A minibinder at the surface of ThsB

We begin with an 88-residue helical minibinder that rests its first, second and fourth helices, and the loop after the first, against its target. That target is the Thoeris protein ThsB, a TIR-like domain-containing protein from an unclassified Methanosphaera. All structures and effects here are computed, with no experimental confirmation.

The target sequence: MTNETKNIYISYNHTDKYFKDKLNKIIGEKYKITSSPQEYSIKNNINRYFEQLENNSEDIVIVLIGTDTYKSKNVDWEIEYGLSHDSCIIGLCLPTNDDYRKKTVNPSKLPIKLVNNLYSGYASYFDWTDNIEDLEEYIDISYNQKMNKHAIMF

The starting binder: MEDYKRLSQNFKDLLNFEQNKELFKLLEKEAIEIFKKKPDSKDKKEVKEIMDEFRELSKKAKDDEKSKKKALSILDKLFETLQKIAKR

Predicted complex (target, then binder):
Amino acid sequence: MTNETKNIYISYNHTDKYFKDKLNKIIGEKYKITSSPQEYSIKNNINRYFEQLENNSEDIVIVLIGTDTYKSKNVDWEIEYGLSHDSCIIGLCLPTNDDYRKKTVNPSKLPIKLVNNLYSGYASYFDWTDNIEDLEEYIDISYNQKMNKHAIMF
Amino acid sequence: MEDYKRLSQNFKDLLNFEQNKELFKLLEKEAIEIFKKKPDSKDKKEVKEIMDEFRELSKKAKDDEKSKKKALSILDKLFETLQKIAKR
């Protein structure tokens, strides 16, 4: 029996690096993980950053939703390129976000292309969990859900 | 655990009416950006009429559940209309 390993890109704002590293530790043996480069690296060579995004072929983009993620330009670009390549888009609400504790969502505090795709049902949205079995299930559900939908580019 | 799965699959059901008004504001901004790219689009009038209808229903929705339900239906129509325009 042969299972194809999915490629996951973790998109995150620099203030949420702790959770990017933690997610990689939780799921990195099951998936091939890449993530946003450091902010300094992007600024030093923006053309290389976009070239790498354009050449990526990730199956899944997981967007870590912290307090300031909606302000992050690299997150916006990474979502846009993921959508243009028909990647599955998953928002993962971090425990440091007020929405996590309140069990709610504030659309004005999410990246807008994520909001549009959540509203259409192409993207999926979950609260952070440390449980690898839950994370694998979220990924499977989201990937299967997007297969019947079209990415919203606006 | 199960609550988290339901939340993710039913994003629209997560939003109360005030949060749907925030979504409307986001769609207004997206409409502006779409029509900057397509300044001569014939669809501007239709989108304006849909947005005006949402605004009128939202004023009534404070004490009228029927107006609230209709406003949410108009918001869906706005989203679908913008999606079609953006695809052209």

The binder's loop lays Phe11 against target Val105 and Leu118. From the second helix, Gln19 hydrogen-bonds to target Thr104 and the backbone of Val105, while Leu26 and Glu30 meet target Ile112. From the fourth, Phe79 covers target Asn116, Tyr119, Ser120 and Phe154. At each step we compare a variant with the reference, meaning the best design so far.

1. The thing to know about Q9L is that it leaves the predicted interaction about the same. Glutamine and leucine at this first-helix position both only graze target Gln145, so a more hydrophobic side chain seems to have little to work with. The starting design remains our reference.

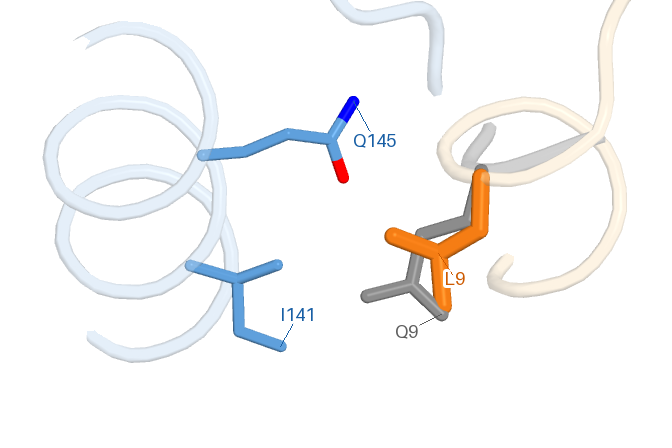
Q9L near target Ile141 and Gln145, with the old side chain gray, the new one orange and target residues blue. Here and below, any dashes link polar atoms that lie close in one sampled model; the text counts only contacts that most of the models share.

2. The predicted outcome of D64N is essentially no change. The substitution removes a negative charge from a binder loop, but neither side chain keeps any contact with the target. We leave it behind.

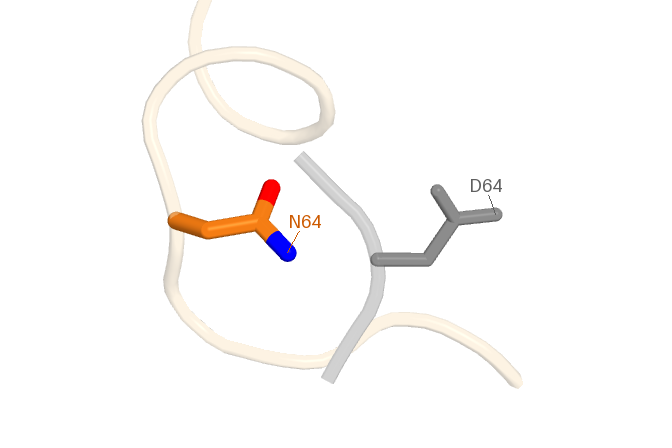
D64N, with no target residue close enough to be drawn.

3. If the binder is given E22N, it is predicted to bind worse. In the second helix, Glu22 brushes target Ser108, whereas the shorter asparagine brushes target Asn106. Binder Gln19 also loses its contact with target Pro107, as does binder Ile34 with target Phe154, suggesting that the helix sits less snugly. We keep Glu22.

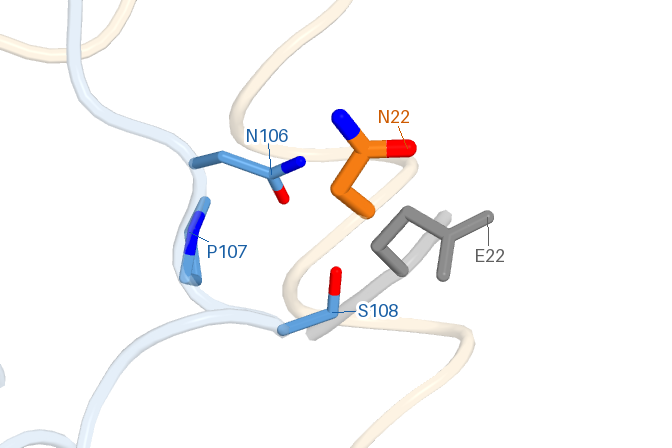
E22N beside target Asn106, Pro107 and Ser108.

4. The thing to know about E22H with A86M is that the pair weakens the modelled interaction. Binder His22 skims target Ser108 much as glutamate does. In the fourth helix, Ala86 rests against target Phe154, but methionine makes only glancing contact with target Met153 and Phe154. The longer side chain may fit poorly, though we cannot separate the two substitutions, and we keep neither.

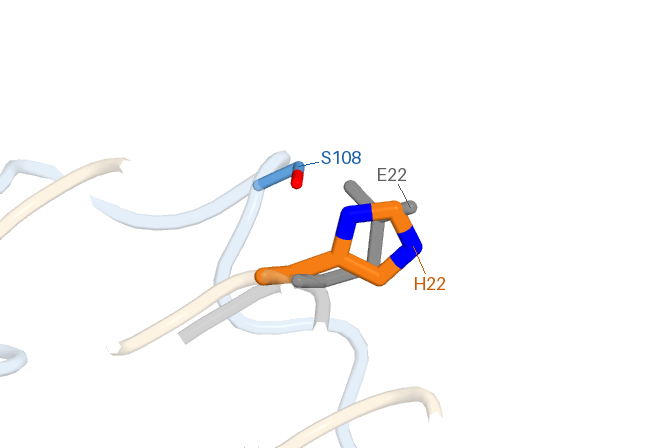
E22H beside target Ser108.

5. The computed outcome of F11M for engagement of the target is a large loss. Binder Phe11 lies against target Val105 and Leu118, and with methionine there the binder cannot be placed reliably. Both residues are hydrophobic, so the inference is that this patch prefers a broad, rigid ring to a flexible chain. Phe11 stays.

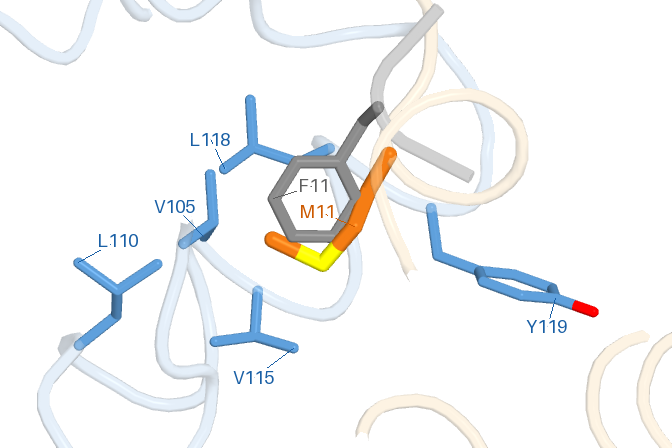
F11M among target Val105, Leu110, Val115, Leu118 and Tyr119.

6. If the binder is given Y4L and K87S, it is expected to bind much as before. In the first helix, Tyr4 leans on target Tyr138, while leucine just reaches target Lys103 and Asp127. Near the binder's other end, serine gives up the faint contact of Lys87 with target His150. Neither original contact appears essential, and the reference stands.

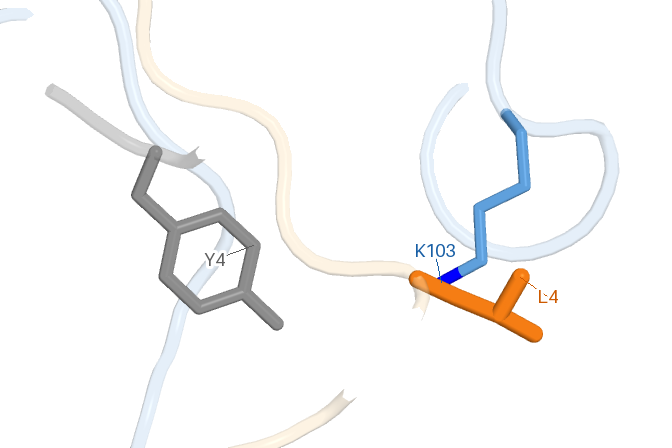
Y4L near target Lys103.

7. The thing to know about F79N is that it greatly weakens the predicted interaction. Binder Phe79 spans target Asn116, Tyr119, Ser120 and Phe154, and the asparagine variant has no dependable placement on the target. A small polar amide probably cannot replace a ring that bridges two aromatic neighbours. We keep Phe79.

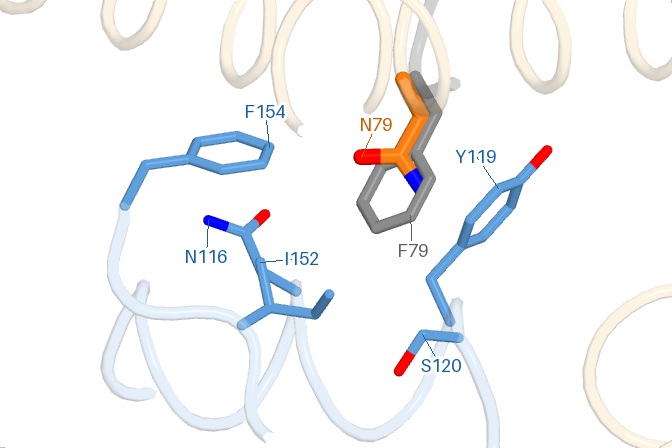
F79N overlaid on the earlier pose, with target Asn116, Tyr119, Ser120, Ile152 and Phe154.

8. The predicted outcome of E30Q is an improvement. In the second helix, glutamine preserves the contacts with target Ile112 and Phe154 and adds a hydrogen bond to target Asn116. Binder Ser8 also gains one to the backbone of target Tyr125. An amide can donate a hydrogen bond where a carboxylate cannot, and a neutral group plausibly sits more comfortably beside hydrophobic residues. This design becomes the reference.

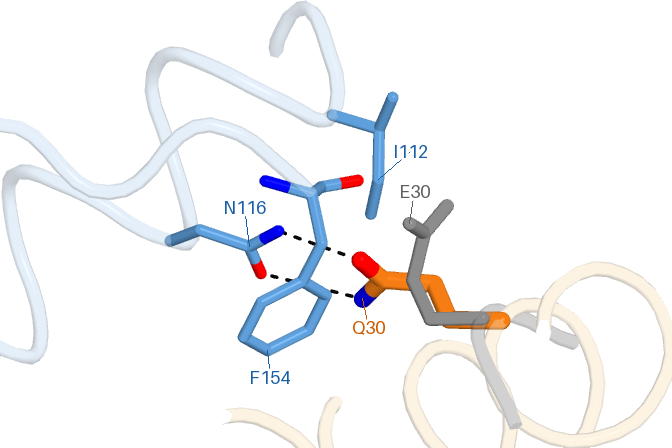
E30Q with target Ile112, Asn116 and Phe154.

9. If this binder is given E22H and A86G, it is predicted to bind far worse. In the new reference, binder Glu22 hydrogen-bonds to target Ser108; histidine keeps the contact but loses the bond. Binder Gly86 has no methyl group to offer target Phe154, and the bond from binder Ser8 disappears too. Glycine can also loosen a helix, but either substitution could be responsible. Both are dropped.

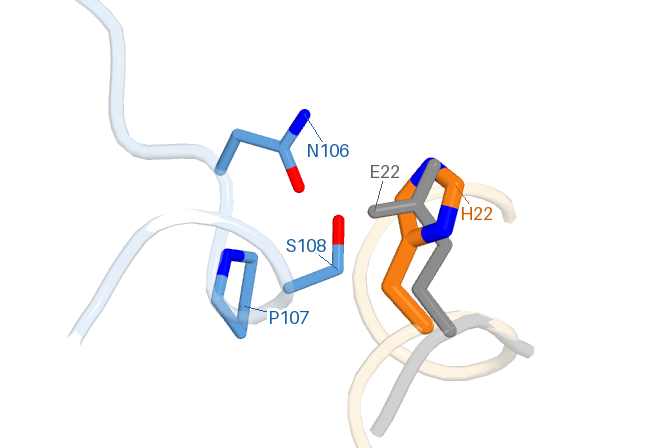
E22H beside target Asn106, Pro107 and Ser108.

10. The thing to know about F11M with A86E is that the pair sharply weakens the computed interaction. Binder Met11 reaches target Val105, Pro107 and Leu118 but misses target Tyr119, which Phe11 now touches. Binder Glu86 still meets target Phe154, bringing a charge to a nonpolar ring, while contacts elsewhere come and go. Step 5 makes methionine a likely contributor without clearing glutamate, and we keep neither.

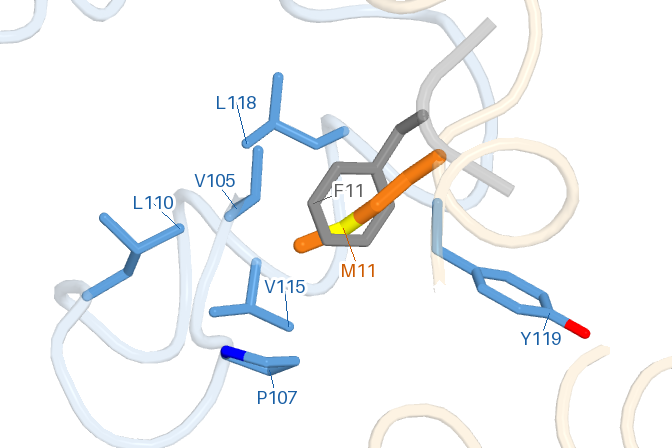
F11M among target residues including Val105, Pro107, Leu118 and Tyr119.

11. The modelled outcome of F79R is a large loss. Arginine hydrogen-bonds to target Asn116 and still meets target Tyr119 and Phe154, but gives up target Ser120 and Ile152. Among other shifts, binder Asp76 loses its hydrogen bond to target Tyr119. Together with step 7, this suggests that a new polar bond does not repay the loss of a fitted hydrophobic ring. Phe79 stays.

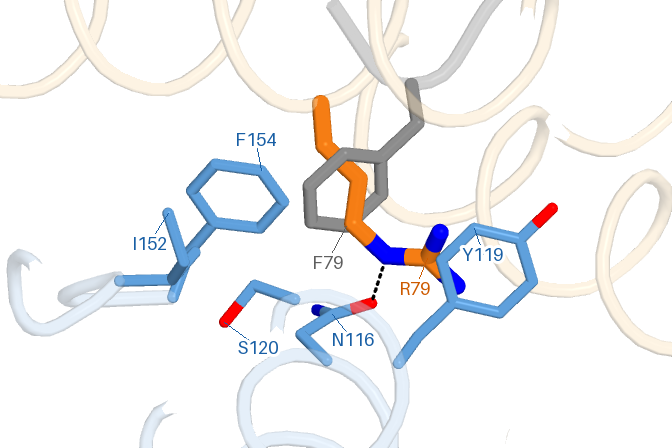
F79R with target Asn116, Tyr119, Ser120, Ile152 and Phe154.

12. Given Q30E and L72F, the binder is expected to bind far worse. Restoring binder Glu30 removes the hydrogen bond to target Asn116, while position 72, in the fourth helix, only grazes target Tyr119 with either side chain. Binder Ser8 loses its bond, and binder Gln83 leaves target Phe154. Undoing step 8 probably explains some of the loss, but the phenylalanine's share is unclear. The reference holds.

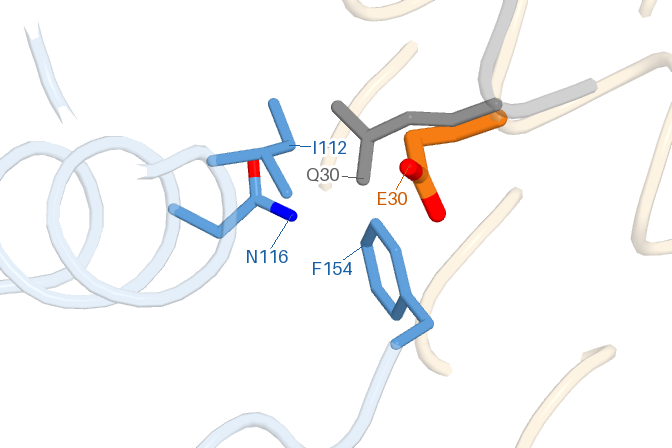
Q30E with target Ile112, Asn116 and Phe154.

13. The thing to know about K5R with Q30E is that together they weaken the predicted interaction. In the reference's first helix, Lys5 forms a salt bridge with target Asp134 and lies against target Tyr138. Arginine, despite its matching charge, holds neither contact. Binder Glu30 again lacks the bond to target Asn116, which might be explanation enough. Neither substitution goes forward.

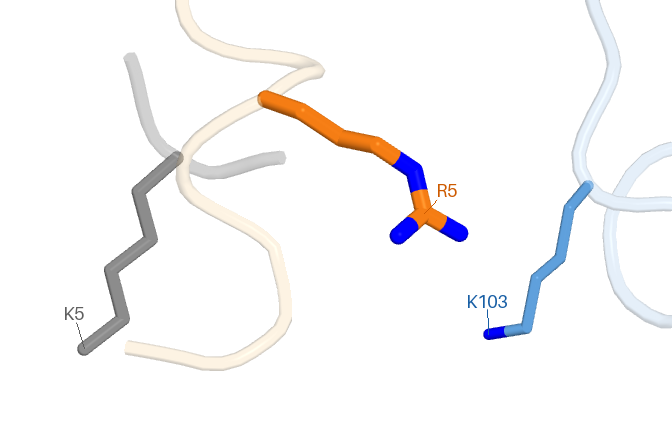
K5R near target Lys103.

14. The computed outcome of S8I is a large loss. Binder Ser8, in the first helix, sits against target Tyr125 and hydrogen-bonds to its backbone; with isoleucine, the binder's placement becomes uncertain. Isoleucine lacks the hydroxyl, and its branched bulk may crowd a close approach between the proteins. We keep serine.

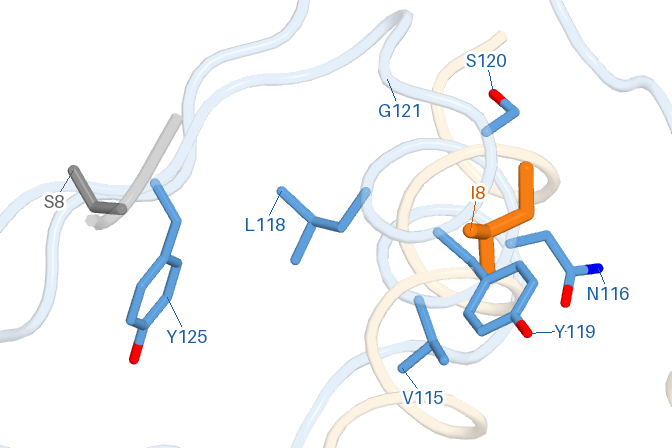
S8I overlaid on the earlier pose, with target residues including Leu118, Tyr119 and Tyr125.

15. If the binder is given Y4K, it is predicted to bind about the same. Binder Tyr4 now contacts target Lys103 and Asp127, and lysine contacts target Asp127 and Tyr138. Notice that the hydrogen bond from binder Ser8 vanishes at no evident cost, hinting that bulk is the greater problem in step 14. The reference is unchanged.

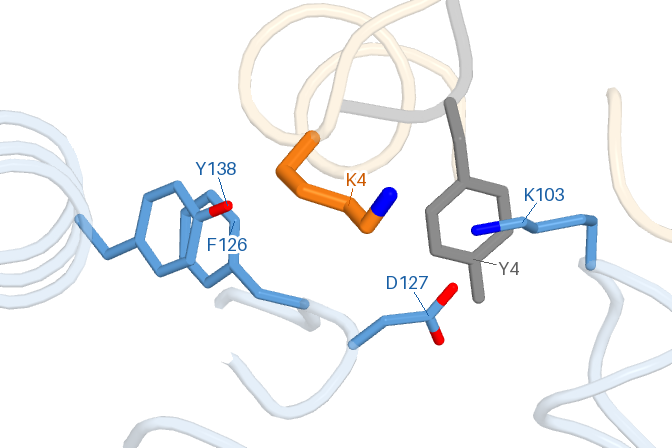
Y4K with target Lys103, Phe126, Asp127 and Tyr138.

16. The thing to know about L72V is that it leaves the modelled interaction essentially alone. Leucine and the smaller valine both just skim target Tyr119, so this binder position appears peripheral. We stay with Leu72.

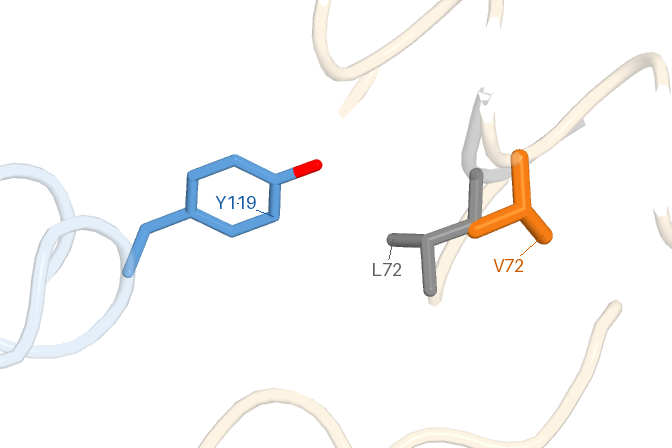
L72V beside target Tyr119.

17. The predicted outcome of R6E with L27W is a large improvement. Position 6, in the first helix, has no lasting target contact before or after. In the second helix, Leu27 hardly reaches target Asn116, whereas tryptophan hydrogen-bonds to it and settles against target Tyr119. The bond from binder Ser8 is lost again. An indole offers both a broad face and a hydrogen-bond donor, making Trp27 a plausible explanation, but neither substitution is tested alone. Both enter the reference.

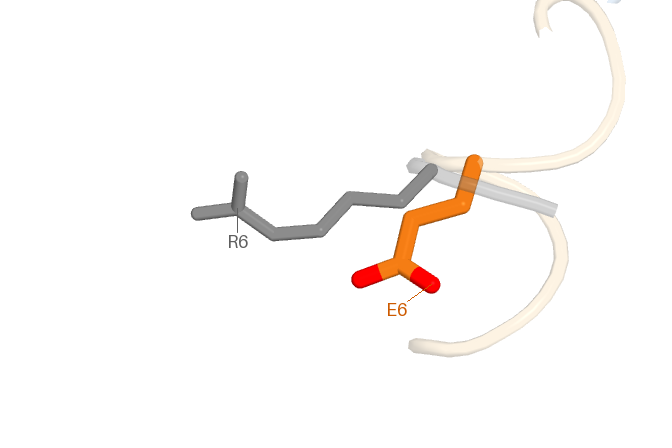
R6E, with no target residue near enough to be drawn.

18. Given L7K, the binder is expected to bind much as before. Leu7, in the first helix, has only a marginal contact with target Tyr125, and lysine keeps none, so little seems to be at stake. We retain leucine.

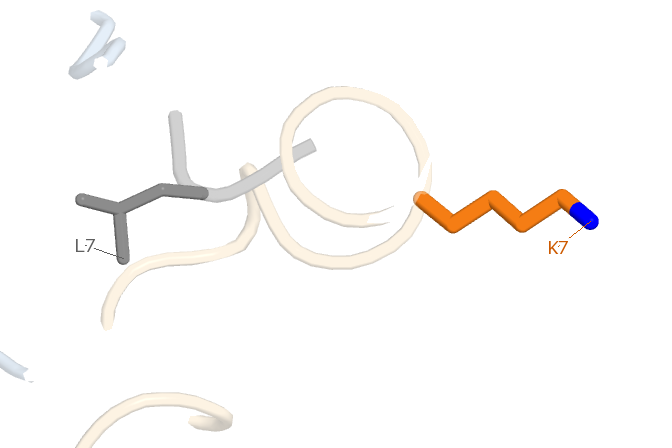
L7K, with no target residue within drawing range.

The best design overall is therefore the one from step 17. It carries R6E, L27W and E30Q, has a confidently modelled interface, and is predicted to bind far better than the start.

Its sequence: MEDYKELSQNFKDLLNFEQNKELFKLWEKQAIEIFKKKPDSKDKKEVKEIMDEFRELSKKAKDDEKSKKKALSILDKLFETLQKIAKR

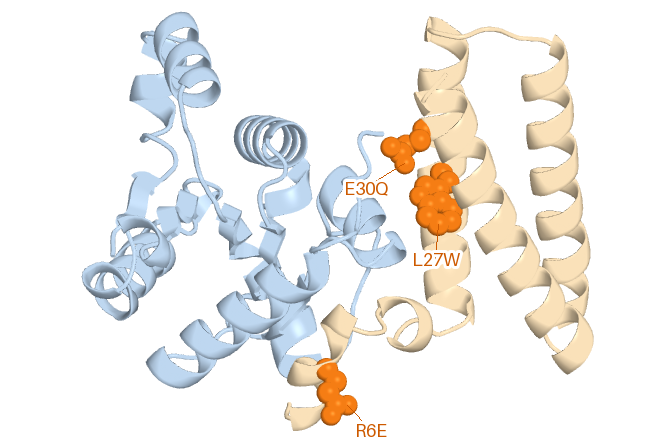
The final complex, with the target pale blue, the binder pale orange and the side chains changed by R6E, L27W and E30Q as orange spheres.

So what does this target want? The predictions favor hydrophobic cover over target Tyr119 and Phe154, combined with neutral hydrogen-bond partners for target Asn116. The binder supplies these through Phe79, Gln30 and Trp27, although the tryptophan's benefit is seen only alongside Glu6. They also favor an aromatic ring at binder position 11, against target Val105, Leu118 and Tyr119, and a small residue at binder position 8. Binder Gln19 and Asp76 add hydrogen bonds, and binder Leu15, Leu23, Leu26 and Leu82 add nonpolar contacts, though none of these is tested by substitution.

On the binder, the predictions argue against methionine at 11, polar or charged replacements at 79, branched bulk at 8 and a return to glutamate at 30. They favor keeping Glu22 and, less certainly, Ala86, which changes only in pairs. The substitutions tried at the binder's peripheral positions 4, 7, 9, 64 and 72 bring no predicted gain.